# Mutating a minibinder against a bAvd-like protein

The binder covers a mostly helical surface of a bacterial bAvd-like domain-containing protein, where aliphatic side chains and tryptophans lie among charged residues. All structures and binding effects described here are predicted by computation, and none has been measured.

Target sequence: MALQFPKYERHVLSAEIRSTLNRVLHLTVQAAKRYHKKTTLQDLDIEVEFLRALVRKARRLGYITPNRYEVWSRHIDEIGRMVGGWIRSVSGDSR

Starting binder: DEEEESDKIHEINESAANKIKKKSKGKSKSIKIAIKVGLKLIKLYKIIAKYFKKIRKKDEANQ

Backbone model:
């Protein structure tokens, strides 16, 4: 049916995941450098959630094992909690 | 009365100094958070890239 190019689909998703990681890193650097950083941190939070969605897609399509999915998700969860704490620390300053 | 005013001015000055110190520490904290997040992102990138490189090499060997 629609299984003609699983290697290419896997490659495309792999590239999307790596590109998303680079965007998360770029947003992290922007937030570190900007004086007014609330919007950048919100974009960073959204991009981390997109990364999580791509990794879930890789698991659903069978491109990574359940164990690898758990390891990658744990890293993403930790990053997400740090970004959430960062957002809260900046919001406290604006009060 | 003069002694009471001096005490109030001293408290105001200490409060302002503490706010400046807290604000400066907040910026340093943001830099420290950004470094920690960045290091974890680089680690995750390496883990993911290594896996997909392994899979790509396996695909090329099996064609």

The binder has two helices, and initially the second makes the contacts. Each design is compared with the reference, the best design so far, beginning with the starting binder. Mutations always refer to the binder.

## N18E, I20V, S24A

What comes of mutating Asn18 and Ile20 in the first helix and Ser24 in the loop, none of which steadily touches the target?

The ranking hardly moves. The replacements also make no lasting contact, which probably explains the indifference.

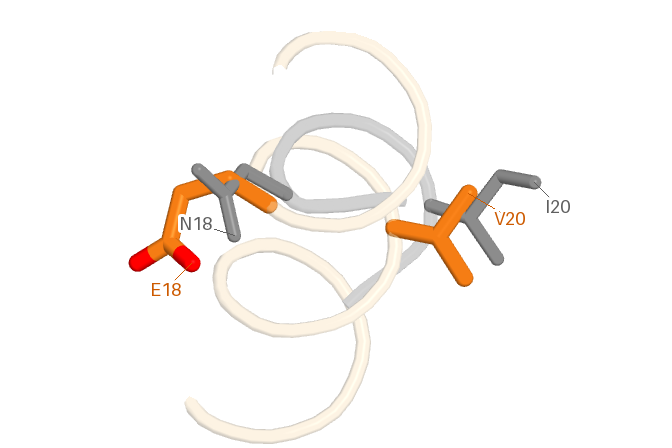
N18E and I20V, with the old binder overlaid on the new pose, old side chains gray and new ones orange; target residues, blue in close-ups, are too distant to appear. In every panel, a dashed line is a polar contact in that particular model; the discussion ignores those that don't recur across predictions.

## K23M, I33N, V37Y

Loop residue Lys23 has no steady partner, Ile33 rests on target Trp86, and Val37 meets target Thr28 and Met82. What if all three change?

Predicted binding is far weaker. Met23 reaches target Ala32 and Lys33, but Asn33 leaves Trp86 and Tyr37 keeps only Met82. A polar amide and a bulky ring may fit this nonpolar patch poorly, though neither is tested alone.

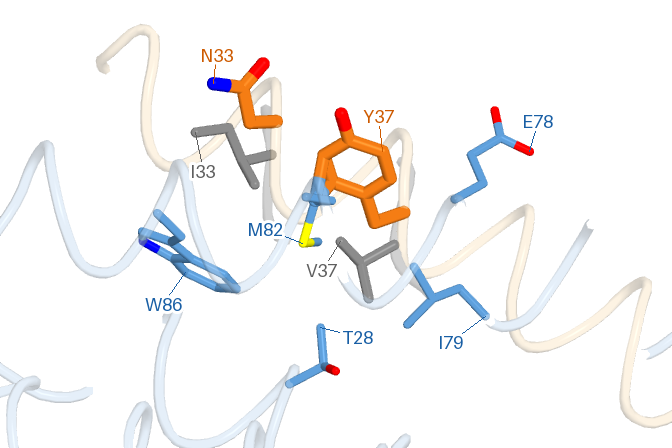
V37Y and I33N near target Thr28, Met82 and Trp86.

## I33V, I55L, D59S

How do these mutations fare, given that Ile33 touches target Trp86, Ile55 lies against target Arg10, and Asp59 contacts target Lys7 and forms a salt bridge with Arg10?

The design ranks about level with the reference. Val33 and Leu55 keep their predecessors' partners, and Ser59 hydrogen-bonds to Lys7, perhaps offsetting the lost salt bridge.

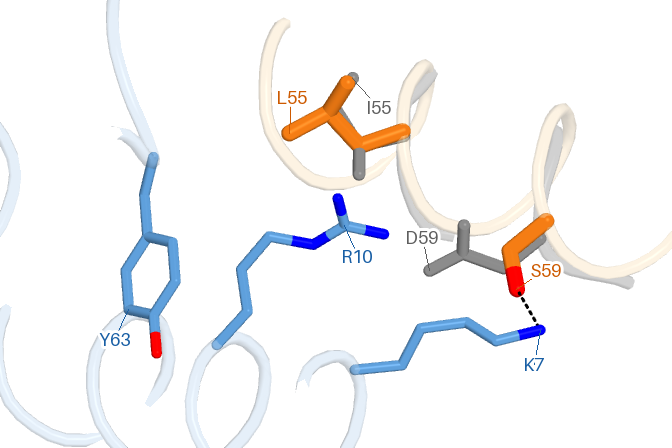
D59S and I55L with target Lys7, Arg10 and Tyr63.

## I33M, F52Y, I55E

Phe52 sits against target Ser14, Ile17 and Trp72. What happens when it changes along with Ile33, on target Trp86, and Ile55, on target Arg10?

This design ranks worse. Met33 adds target Met82, but Tyr52 loses Ile17, and Glu55 only grazes Arg10 despite its opposite charge. Reduced nonpolar packing at positions 52 and 55 is a plausible cause.

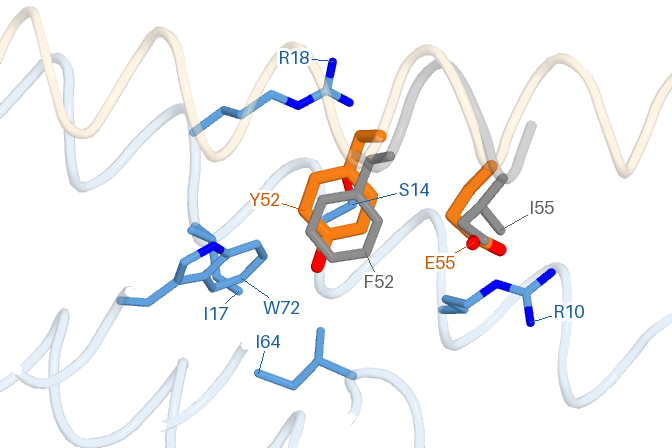
F52Y and I55E near target Arg10, Ser14, Ile17 and Trp72.

## K36Q, L41M, K43M

What follows from replacing Lys36, on target Met82, Leu41, among target Val24, Leu25 and Ile79, and Lys43, on target His75?

Together the mutations are expected to reduce affinity. Gln36 and Met43 keep the same partners, while Met41 trades Leu25 for target Leu21. Branched leucine may fit better than flexible methionine, but the removal of two positive charges could also matter.

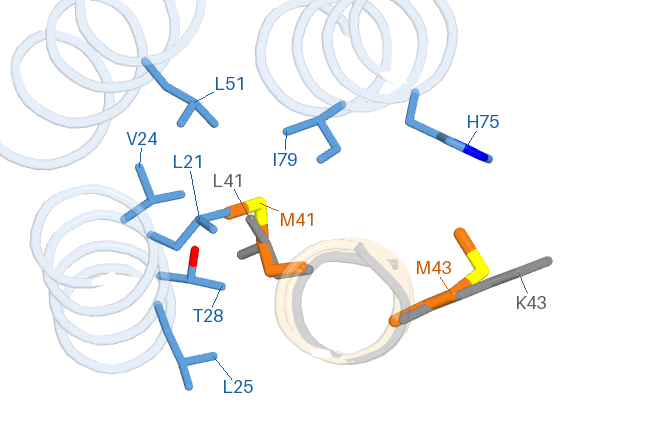
L41M and K43M with target Leu21, Val24, Leu25, His75 and Ile79.

## R56H

Arg56, late in the second helix, has no stable target contact. Does histidine make a difference?

Predicted binding is essentially unchanged. His56 merely brushes target His11, suggesting a peripheral position.

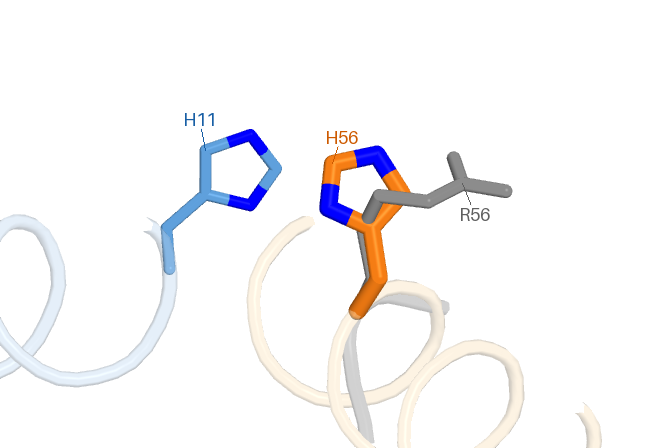
R56H beside target His11.

## A34N, V37L, I47L

Ala34 touches target Ala32 and Trp86, Val37 target Thr28 and Met82, and Ile47 target Trp72 and His75. How does the interface take these substitutions?

The design comes out behind in the prediction. Asn34 hydrogen-bonds to Trp86 and Leu37 gains target Ile79, Val83 and Trp86, yet Asn34 loses Ala32, and binder residues 43 and 47 both lose His75. Larger side chains at 34 and 37 may keep the helix from seating evenly.

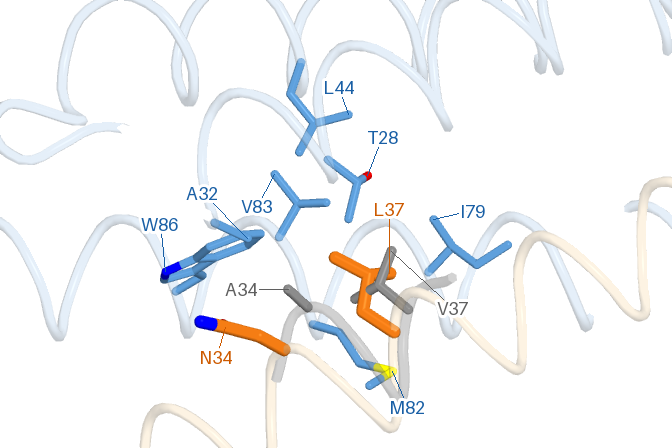
V37L and A34N near target Thr28, Ala32, Ile79, Met82, Val83 and Trp86.

## Y51P

Tyr51 hydrogen-bonds to the backbone of target Tyr63 and nestles against target Ile64, Arg68 and Trp72. What does proline do here?

It ranks far worse, and the binder shifts on the target. Pro51 keeps just a glancing contact with Arg68. Losing the ring and its hydroxyl probably removes an anchor, and proline, lacking a backbone NH, may also distort the helix.

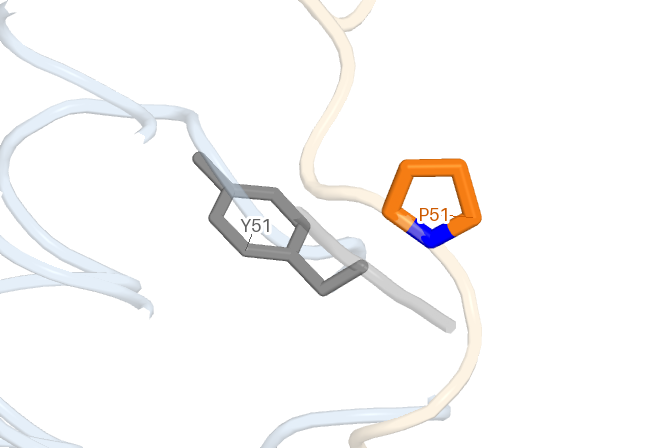
Y51P, with the old binder overlaid on the new pose and no target residue near enough to draw.

## D1S, H10F, K40A

Asp1 and His10 have no steady partners, whereas Lys40 lies along target Glu78, Ile79 and Met82, forming a salt bridge with Glu78. What does changing all three bring?

Predicted binding is stronger, and this design becomes the reference. Ser1 stays free and Ala40 keeps only Ile79, but Phe10 settles on target Leu25. Binder Glu2 and Ser6 now reach target Ala15, Arg18 and Asn22. Engaging the first helix likely accounts for the gain, although this design cannot separate the mutations.

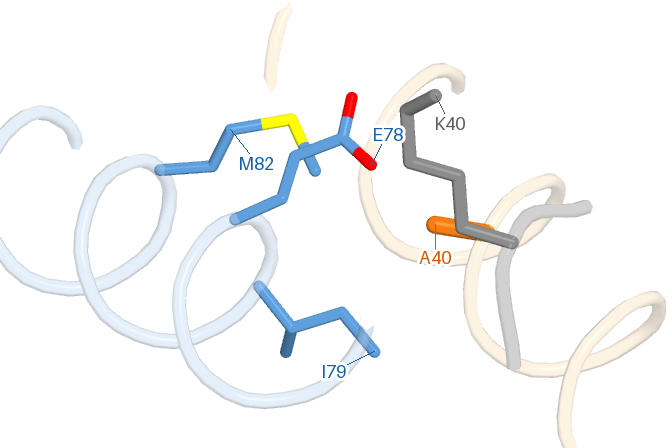
K40A with target Glu78, Ile79 and Met82.

## E2D

Glu2 now touches target Ala15 and pairs with target Arg18. Does a shorter acid behave differently?

The ranking stays about the same. Asp2 barely reaches either residue, while binder Glu3 moves against Arg18 and may compensate.

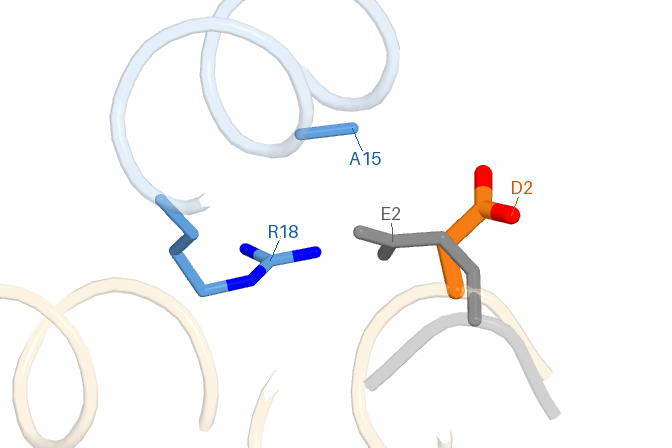
E2D near target Ala15 and Arg18.

## S6D, A34V, F52Y

Ser6 contacts target Arg18 and hydrogen-bonds to target Asn22, Ala34 meets target Ala32 and Trp86, and Phe52 meets target Ser14, Ile17 and Trp72. What is the effect of enlarging all three?

The design falls far behind in the prediction. Asp6 gains a salt bridge to Arg18 but keeps only the backbone hydrogen bond to Asn22, and Tyr52 again loses Ile17. Val34 retains its partners, yet binder Ser30 loses its hydrogen bond to Trp86, possibly through crowding. Any of these could contribute.

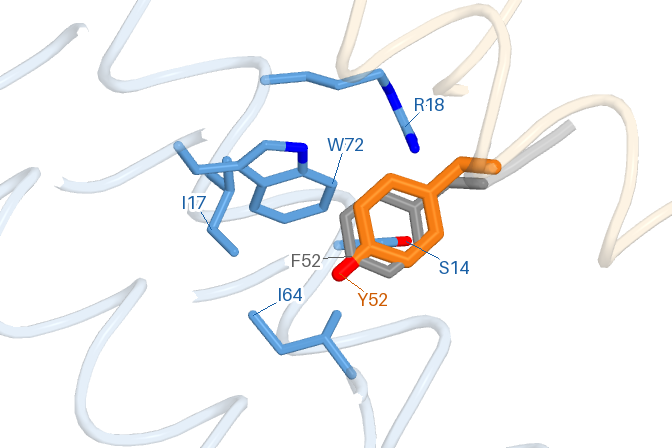
F52Y among target Ser14, Ile17, Arg18, Ile64 and Trp72.

## E2P, S6A, F10H

What if the first helix changes at Glu2, on target Ala15 and Arg18, Ser6, on target Arg18 and Asn22, and Phe10, on target Leu25?

Predicted binding weakens. Pro2 forms no salt bridge, Ala6 retains only the backbone hydrogen bond to Asn22, and His10 bonds to Asn22 instead of covering Leu25. These losses probably loosen the first helix's hold.

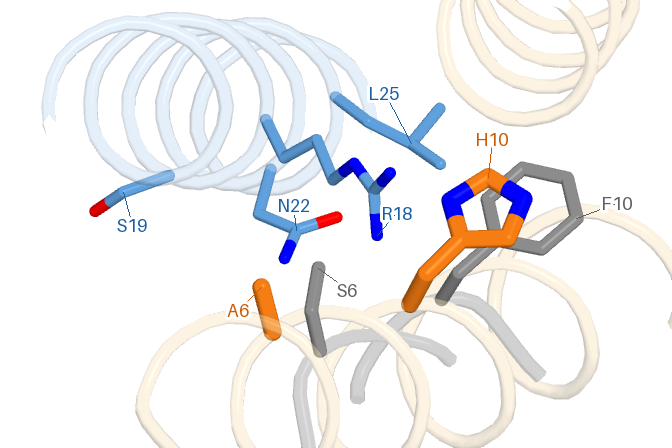
S6A and F10H with target Arg18, Asn22 and Leu25.

## A16Q

Ala16 rests against target Val29. How does a longer, polar side chain compare?

Neither design has a clear predicted edge. Gln16 still touches Val29, so there appears to be room for it.

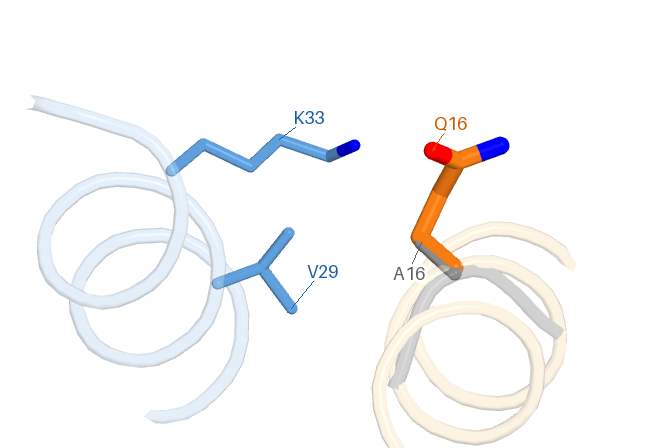
A16Q near target Val29 and Lys33.

## A40K

Ala40 touches only target Ile79. What happens if the original lysine returns?

The design ties with the reference, which keeps alanine. Lys40 regains target Met82 and the Glu78 salt bridge to no evident benefit, implying that the earlier gain owed more to H10F or D1S than to K40A.

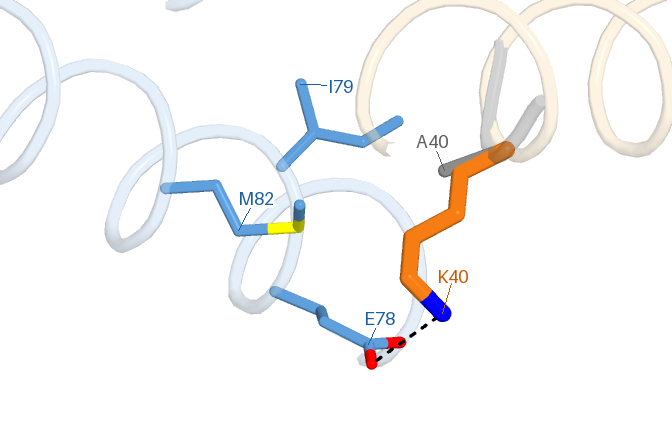
A40K beside target Glu78, Ile79 and Met82.

## A17L

Ala17, in the first helix, only skims target Leu25 and Val29. What does leucine do in its place?

The mutation is expected to enhance affinity and is carried into the reference. The contacts do not explain why: Leu17 just brushes Val29, while binder Asn13 loses a hydrogen bond and binder Ile20 slips off target Val29 and Ala32. Better packing within the binder is one untested possibility.

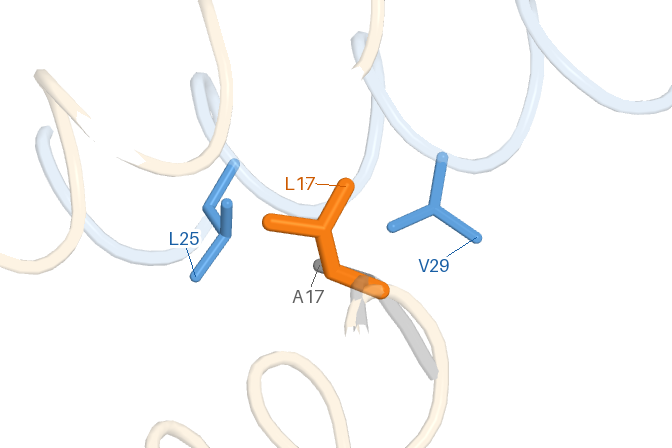
A17L with target Leu25 and Val29.

## E2N, I31Y, I33L

Glu2 meets target Ala15 and Arg18, Ile31 faintly touches target Ala32, and Ile33 leans on target Trp86. How does this combination rank?

It ranks about the same. Asn2 hydrogen-bonds to Arg18 as binder Glu3 takes over the salt bridge, Tyr31 stays marginal, and Leu33 keeps Trp86. The main interactions seem to be preserved.

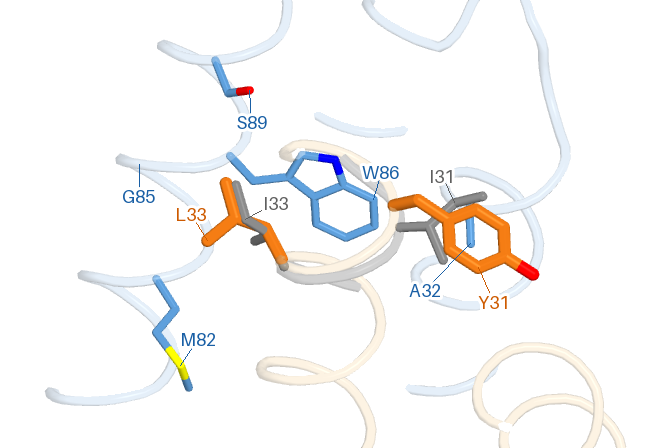
I33L and I31Y near target Ala32, Met82 and Trp86.

## L44I

In this reference, Leu44 lies against target Leu21 and His75. Does its isomer change anything?

Predicted affinity holds steady. Ile44 keeps His75 and exchanges Leu21 for target Trp72, apparently an even trade of hydrophobic contacts.

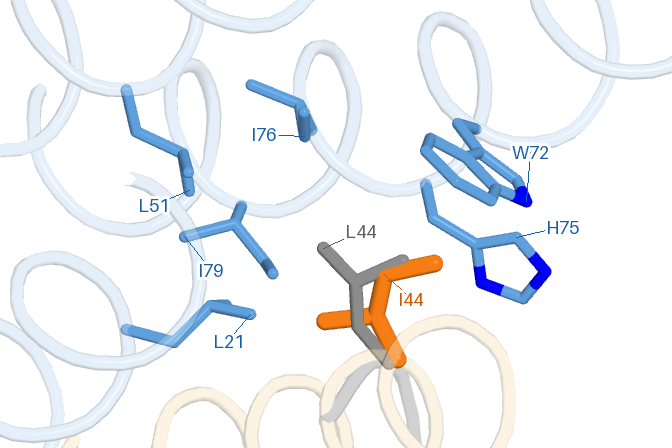
L44I among target Leu21, Trp72, His75 and Ile79.

## Y45Q

Tyr45 spans target Arg18 and Leu21. What comes of putting glutamine there?

The design ranks worse. Gln45 keeps Leu21 but not Arg18, and binder Glu2 and Ser6 lose Arg18 too. The ring may hold that arginine where the first helix can reach it.

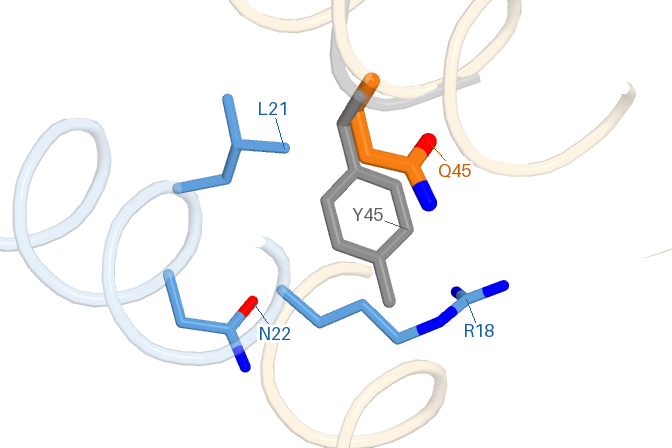
Y45Q with target Arg18, Leu21 and Asn22.

## What the predictions favor

The best design carries D1S, H10F, A17L and K40A. It ranks far better than the starting binder, and its interface is confidently predicted.

Final binder: SEEEESDKIFEINESALNKIKKKSKGKSKSIKIAIKVGLALIKLYKIIAKYFKKIRKKDEANQ

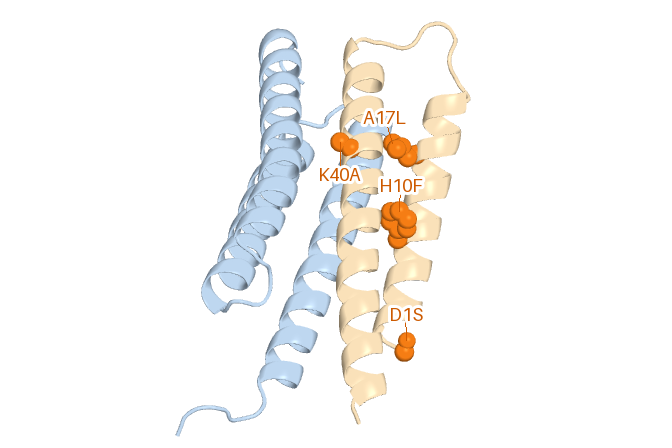
The final complex, with the target pale blue, the binder pale orange and side chains that differ from the start as orange spheres.

The predictions favor a largely nonpolar second helix running from target Trp86 past Trp72. Single mutations support keeping Tyr51, by target Tyr63 and Trp72, and Tyr45, on target Arg18 and Leu21. Grouped mutations suggest, less firmly, Phe52 against target Ile17, compact Ala34 and Val37, Leu41, and branched aliphatic residues at 33 and 55. Position 44 accepts leucine or isoleucine.

The favored first helix also engages the target, with Phe10 on target Leu25 and Ser6 bonded to target Asn22. Leucine is preferred to alanine at 17, for unclear reasons.

Positions 2, 16, 40, 56 and 59 tolerate the mildest or only alternatives tried, and individual salt bridges appear dispensable. The predictions argue against proline at 51 and glutamine at 45 and, more tentatively, against extra bulk at 34 or 37, asparagine at 33 and tyrosine at 52.